Side-chain requirements of a nanobody directed at a response regulator receiver domain

The target is a response regulator receiver domain-containing protein from Rhodospirillales bacterium URHD0017.

Target sequence: MTGTRVLVVEDESLLAETLCDLMRDGGCEPVGPAATVAEALRLIEQGGIDVALLDIRLKQETSFAVAYALRQRGIPWLFLTSYAQHQLPDDLGDALLVEKPFSPPALIETVRRLAEGLPCQSSVASRT

Starting nanobody (VHH), numbered sequentially rather than by an antibody scheme: QVQLQESGGGLVQAGDSLRLSCTTSGSIFRRYSIGWFRQAPGEEREFGASIHSNRLTFYADSVKGRFTISRDNAKNTVYLQMNSLKAEDTAVYYCAASRLILSFTEGTPAYWGQGTQVTVSS

In silico complex, binder last:
């Protein structure tokens, strides 16, 4: 396995596929996608995840439990949100938030920075 | 009311250095991305640099390598160290704060300072 392994937690299948394609274009390896907290937690338990992208709102739940599991393992993450969400649990109040829609190059750069220098090479890295 | 207060602007010559400061409330300082935007006369405001409470930093390509953003948690203050200044760096510099990562937000942060003028003469 080469490249940064990025867990994608998103219940909307088209957006989940888009995020996975963006991660591949950025030279990363998408893990999942997971549409539920239960799926995401299983993938986290398997190990080998370097960073995660979490949509805050899933079909019938939030992804906060996934964030807590990632914190427990020291795995960095960011939240994706359709609104400027600011009603996070207090102990997640310093989490990184990205509003949808987002700039693909900026998202890829943020993932790369969170992975702290792990390779995440993209043929489109200079694009907006 | 929560406020962002900039200081440190002024007139300098090309090649000089200047340090800007932005002081915030403790609640903003702990939870928000804090950064700097700049606006030259007749131009749109552009992102410069930002730092989050976990110290993750972002820089615009135009300033990368010349500007360094940092934070002092004891003073609730974010600094922008600007080195090797050029005439094209002349602008009003605004401190801004957002719950969103500032490198993704083009001019929609939740809070803005009043701005401090930086003028670089050749």
């Amino acid at each position: 396995m080469t490249g940064t392994r990025v867990l994608v937690v998103e219940d909307e299948s088209l957006l989940a596929e888009t995020l996975c394609d963006l991660m591949r274009d950025g030279g990363c390896e998408p893990v999942g996608p997971a549409a539920t907290v239960a799926e995401a937690l299983r993938l986290i338990e398997q190990g080998g995840i370097d960073v995660a992208l979490l949509d805050i709102r899933l079909k019938q739940e939030t992804s906060f439990a996934v964030a807590y599991a990632l914190r427990q393992r020291g795995i960095p993450w960011l939240f994706l949100t359709s609104y400027a969400q600011h009603q996070l649990p207090d102990d997640l109040g310093d989490a990184l938030l990205v509003e949808k829609p987002f700039s693909p190059p900026a998202l890829i750069e943020t993932v790369r920075r969170l992975a702290e220098g792990l390779p995440c090479q993209s043929s489109v890295a200079s694009r907006t | 009311q929560v406020q962002l207060q900039e200081s440190g602007g002024g007139l300098v010559q090309a090649g000089d250095s200047l340090r800007l400061s932005c002081t915030t409330s403790g609640s903003i300082f702990r939870r928000y991305s804090i950064g700097w935007f700049r606006q030259a006369p007749g131009e749109e405001r552009e992102f410069g640099a930002s730092i989050h409470s976990n110290r993750l930093t972002f820089y615009a390509d135009s300033v990368k390598g010349r500007f360094t953003i940092s934070r002092d948690n004891a003073k609730n203050t974010v600094y922008l160290q600007m080195n090797s200044l050029k005439a094209e760096d002349t602008a009003v510099y605004y401190c801004a704060a957002s719950r969103l990562i500032l490198s993704f937000t083009e001019g929609t942060p939740a809070y803005w300072g009043q701005g401090t003028q930086v003028t670089v003469s050749s």

All structures and effects on binding described here are computed, and none has been measured.

The first round introduces L56F/I101P, and predicted affinity decreases. The changes put an aromatic ring in CDR2 and a backbone-restricting proline in CDR3. Neither the starting design nor the variant can be placed reliably on the target, so contacts offer no explanation.

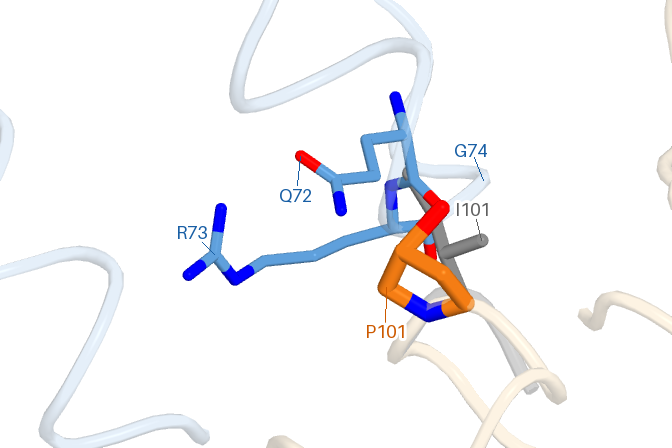
I101P near target Gln72, Arg73 and Gly74, with the old binder laid onto the new pose, the old side chain gray, the new one orange and target residues blue. Only one of the repeated predictions is pictured each time, with dashes for its possible hydrogen bonds; the description keeps to bonds found in a majority of the models.

Made on the starting design again, S53I/R99I is predicted to be deleterious. Isoleucine replaces a small polar residue in CDR2 and a charged one in CDR3, and the binding mode remains uncertain.

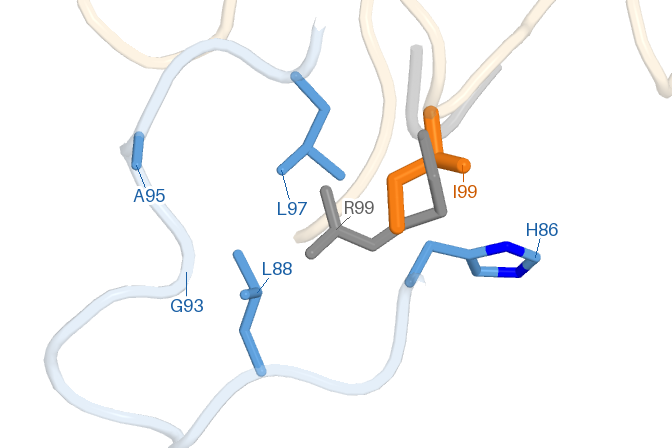
R99I with target His86, Leu88, Gly93, Ala95 and Leu97.

With H52G, predicted affinity also decreases. Removing the imidazole should make CDR2 more flexible, but without a dependable pose the cause cannot be traced. The starting design remains the current lead.

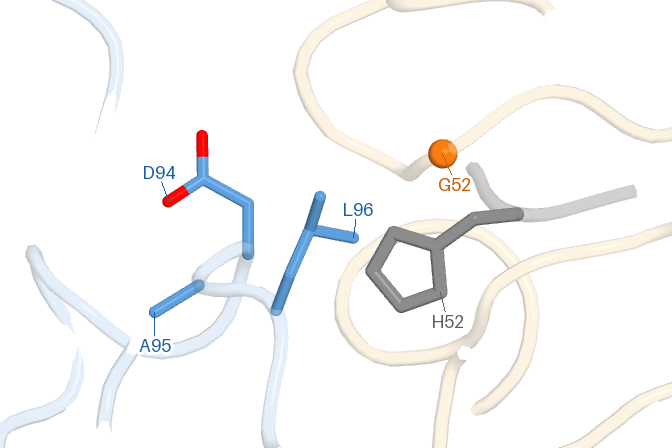
H52G with target Asp94, Ala95 and Leu96.

The fourth round brings N54Q/P109I, and predicted affinity increases greatly. A defined pose emerges, in which binder Gln54 in CDR2 hydrogen-bonds to the backbone of target Asp94 and rests against Leu96. Glutamine's extra methylene may supply the necessary reach. Binder Ile109 makes no persistent contact, but replacing a proline could reshape CDR3, so neither change can be credited alone. Both are carried forward.

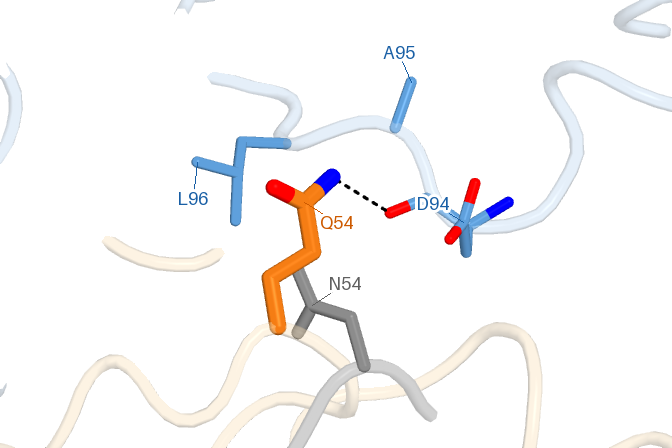
N54Q with target Asp94, Ala95 and Leu96.

On this new lead, R31N/I101F is predicted to be strongly deleterious. In CDR1, Asn31 keeps the contact of Arg31 with target Gly93 but forfeits its salt bridge to Asp90. In CDR3, Phe101 retains the backbone hydrogen bond to target Leu97 and the packing against Leu96, while exchanging Val98 for Thr110. The pose shifts, separating binder His52 from target Asp94 and breaking the hydrogen bond from binder Arg99 to the Gly93 backbone. Lost charge, added bulk or both may be responsible.

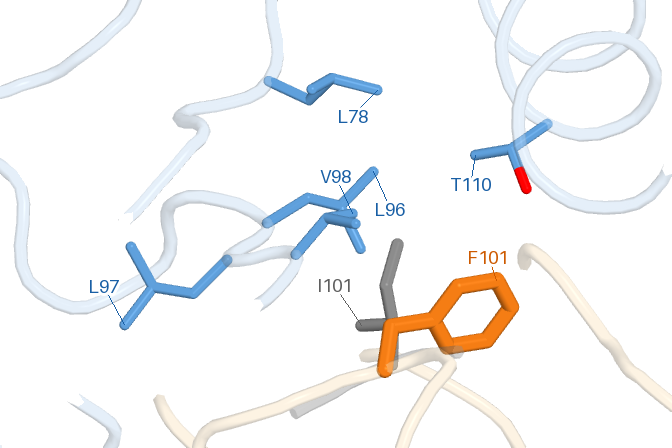
I101F with target Leu78, Leu96, Leu97, Val98 and Thr110.

Predicted affinity decreases sharply with L102G. In the current lead, this CDR3 leucine lies against target Val98 and Ala106, whereas the glycine variant has no reliable pose. The leucine probably anchors the loop on this hydrophobic patch, and glycine would both remove that anchor and loosen the backbone.

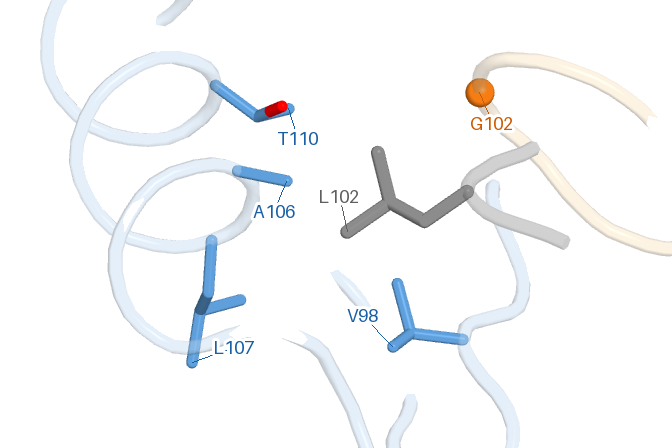
L102G laid onto the earlier design's pose, with target Val98, Ala106, Leu107 and Thr110.

The seventh round, R30G, is predicted to be neutral. Binder Arg30 in CDR1 only grazes target Gly93 and Asp94, and glycine still brushes Asp94. The long side chain appears to contribute little from this peripheral position, and the change is not retained.

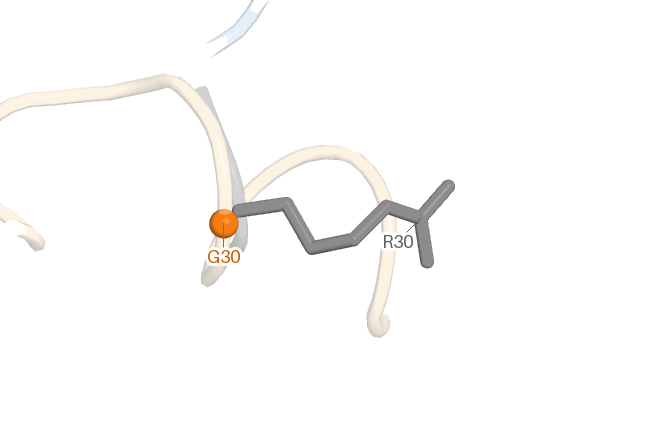
R30G, with no target residue close enough to be drawn.

Next comes R31S/L102F, for which predicted affinity decreases. Binder Ser31 hydrogen-bonds to the backbone of target Gly93 but cannot form the Asp90 salt bridge. Binder Phe102 keeps target Val98 and Ala106 and adds Leu107 and Thr110. Elsewhere, binder Leu56 meets Thr110 and binder Ser103 hydrogen-bonds to target Glu99. A broader interface is thus not necessarily a better one: the lost charge pair may outweigh the gains, or the ring may fit less comfortably than leucine.

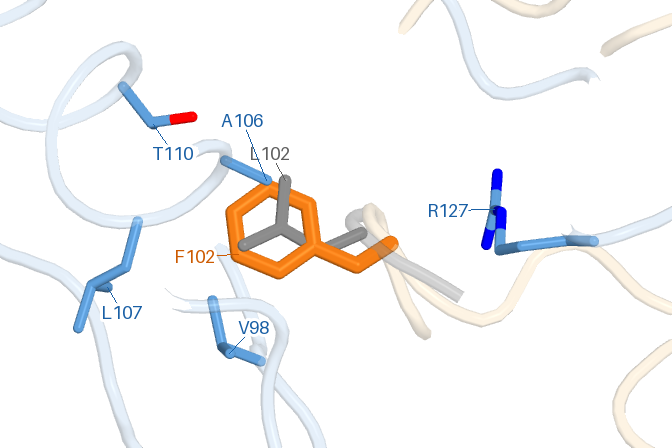
L102F with target Val98, Ala106, Leu107, Thr110 and Arg127.

F58N produces a large decrease in predicted affinity. Binder Phe58 in CDR2 has only glancing contact with target Thr110, Arg113 and Cys120, yet the asparagine variant loses its defined pose. Such light contacts do not explain the effect; the ring may instead support the nanobody's own local structure.

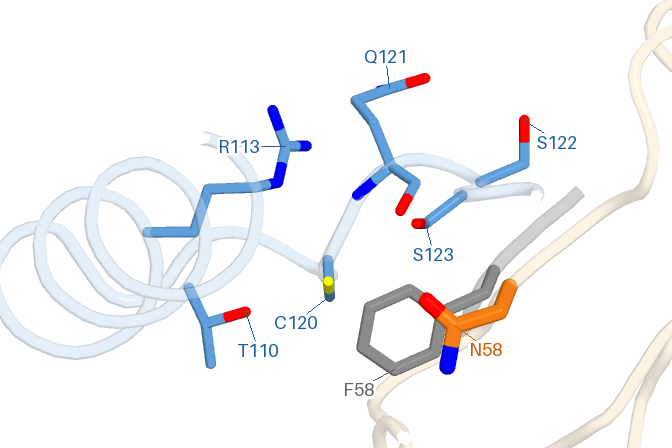
F58N with target Thr110, Arg113 and Cys120 through Ser123.

The tenth round combines R55Y/R99K and is predicted to be highly deleterious. Binder Arg55 in CDR2 scarcely reaches target Pro119, whereas Arg99 in CDR3 hydrogen-bonds to the target Gly93 backbone and lies along Leu97. The variant cannot be placed with confidence. Lysine preserves the charge but lacks arginine's planar array of hydrogen-bond donors, which may matter here, although the tyrosine could also contribute.

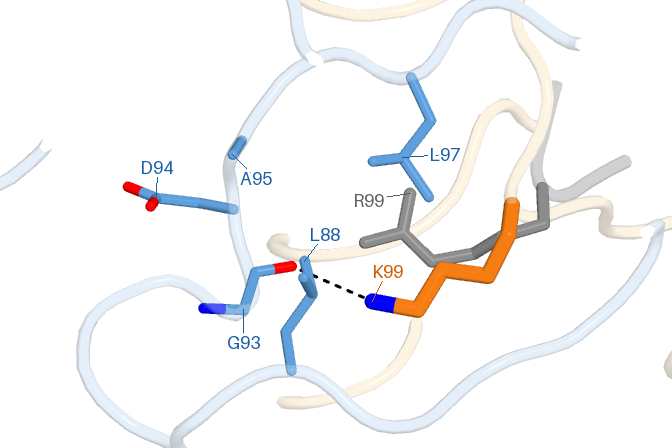
R99K with target Leu88, Gly93, Asp94, Ala95 and Leu97.

R31W/I101L likewise decreases predicted affinity steeply, leaving no trustworthy pose. Tryptophan cannot reproduce the salt bridge from binder Arg31 to target Asp90. Leucine moves the branch point of Ile101, which may spoil the fit against target Leu96 and Val98. Each replacement of Arg31 so far has accompanied a loss, but always alongside a second change.

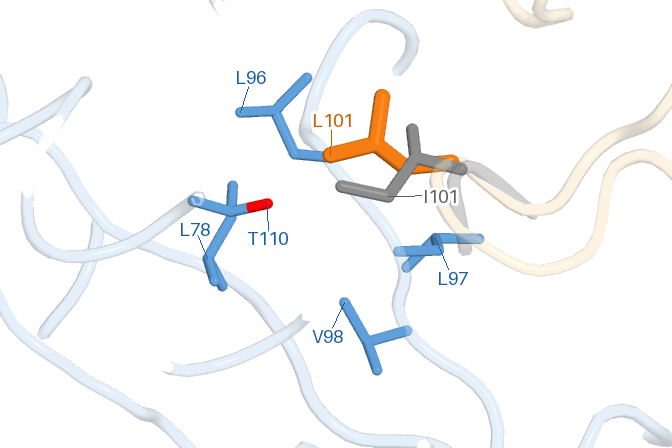
I101L with target Leu78, Leu96, Leu97, Val98 and Thr110.

Tested alone, R55Y is predicted to be deleterious. The marginal contact with target Pro119 disappears, and Tyr55 finds no stable partner. The nanobody shifts, losing the salt bridge from its Arg31 to target Asp90 and the contacts of its His52 and Gln54 with target Asp94. A peripheral residue can apparently influence how the rest is seated. The milder loss relative to R55Y/R99K suggests that lysine carries its own cost in that pair.

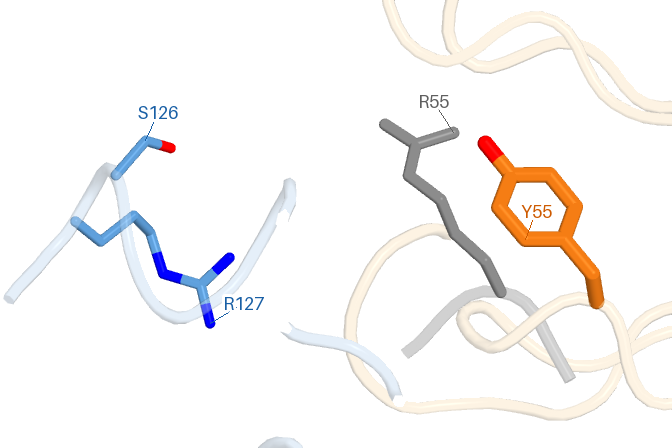
R55Y with target Ser126 and Arg127.

In the thirteenth round, R99Y/I101W, predicted affinity decreases markedly. Binder Arg99 and Ile101 ordinarily engage target Gly93 and the strand from Leu96 to Val98, combining hydrogen bonds with packing. With two aromatic replacements, the binding mode becomes indeterminate. The rings may be too bulky for CDR3 to lie close to the strand, though their effects cannot be separated.

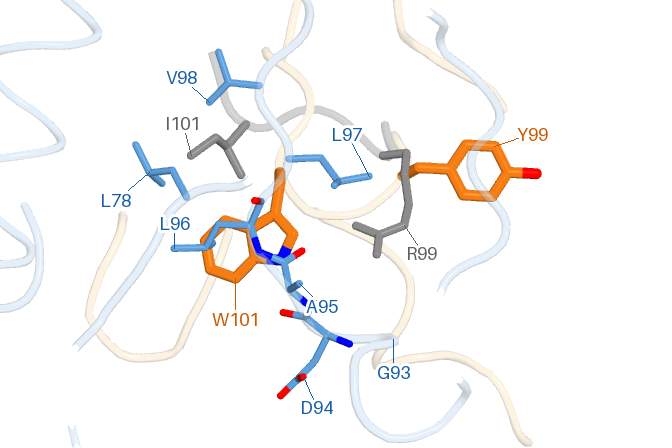
R99Y/I101W laid onto the earlier design's pose, with target Leu78 and Gly93 through Val98.

R55G/L100Y, made on the current lead from the fourth round, is predicted to be beneficial. In CDR3, Tyr100 keeps the contacts of leucine with target Leu97 and Glu99, extends to Thr81 and Ala84, and hydrogen-bonds to the backbone of Tyr83, Ala84 and Gln85. A ring tipped with a hydroxyl seems well suited to crossing the strands and reaching this loop. Binder Gly55 stays in faint contact with target Pro119, while binder His52 leaves target Asp94. The contacts point to the tyrosine, but glycine may also relax CDR2, and neither is tested alone. Both are kept.

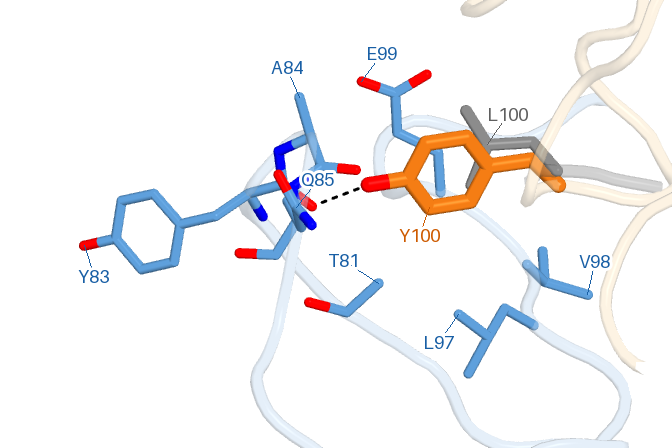
L100Y with target Thr81, Tyr83, Ala84, Gln85 and Leu97 through Glu99.

Adding S103P increases predicted affinity again. Binder Ser103 in CDR3 only skims target Glu99, whereas proline packs against it, and the neighboring binder Leu102 gains a backbone-to-backbone hydrogen bond with the same glutamate. Proline plausibly holds the loop in a shape that extends its pairing with the target strand. The change is retained.

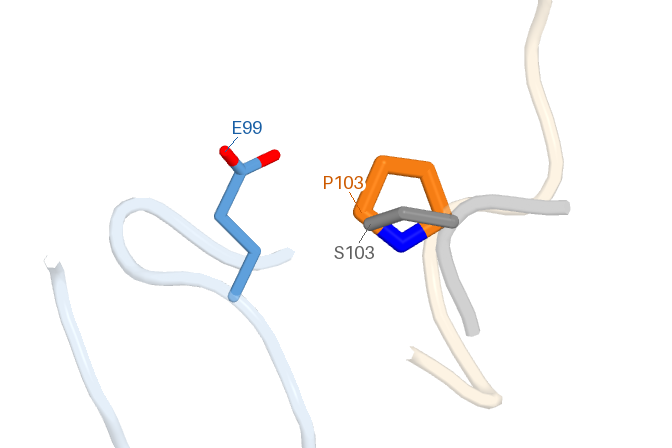
S103P with target Glu99.

The best design overall carries N54Q/R55G/L100Y/S103P/P109I. Its interface is modelled with confidence, and its predicted affinity is far above that of the starting nanobody.

Final sequence: QVQLQESGGGLVQAGDSLRLSCTTSGSIFRRYSIGWFRQAPGEEREFGASIHSQGLTFYADSVKGRFTISRDNAKNTVYLQMNSLKAEDTAVYYCAASRYILPFTEGTIAYWGQGTQVTVSS

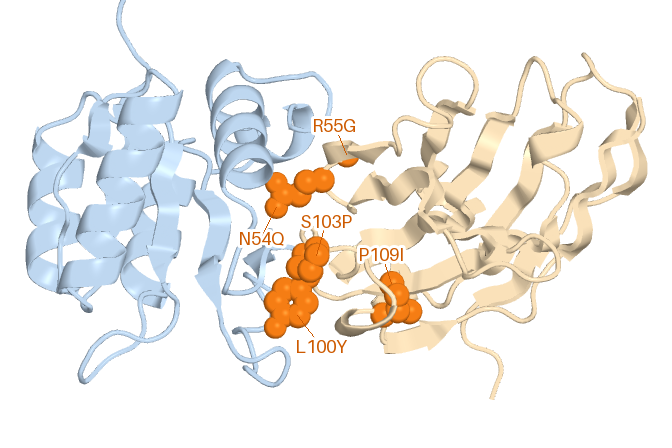
The final complex, with the target pale blue, the binder pale orange and side chains that differ from the start as orange spheres.

The predictions favor a binder whose CDR3 runs along the target strand from Leu97 to Glu99, pairing with its backbone through positions 101 and 102. The preferred side chains are a tyrosine at 100 that reaches the target Ala84 backbone, aliphatic residues at 101 and 102 that cover target Leu96, Val98 and Ala106, and a proline at 103. In CDR2, the polar side chains of His52 and Gln54 hydrogen-bond to the target backbone at Ala95 and Asp94, respectively, while binder Leu56 and Thr57 engage target Arg113.

The predictions also favor keeping binder Phe58, Arg99 and, more tentatively, Arg31, which packs against target Gly93 in the final model without its earlier salt bridge. They argue against glycine at 52 or 102, asparagine at 58 and tyrosine at 55. Replacing Ile101 or putting a ring at 102 also appears unfavorable, although that evidence comes only from paired changes.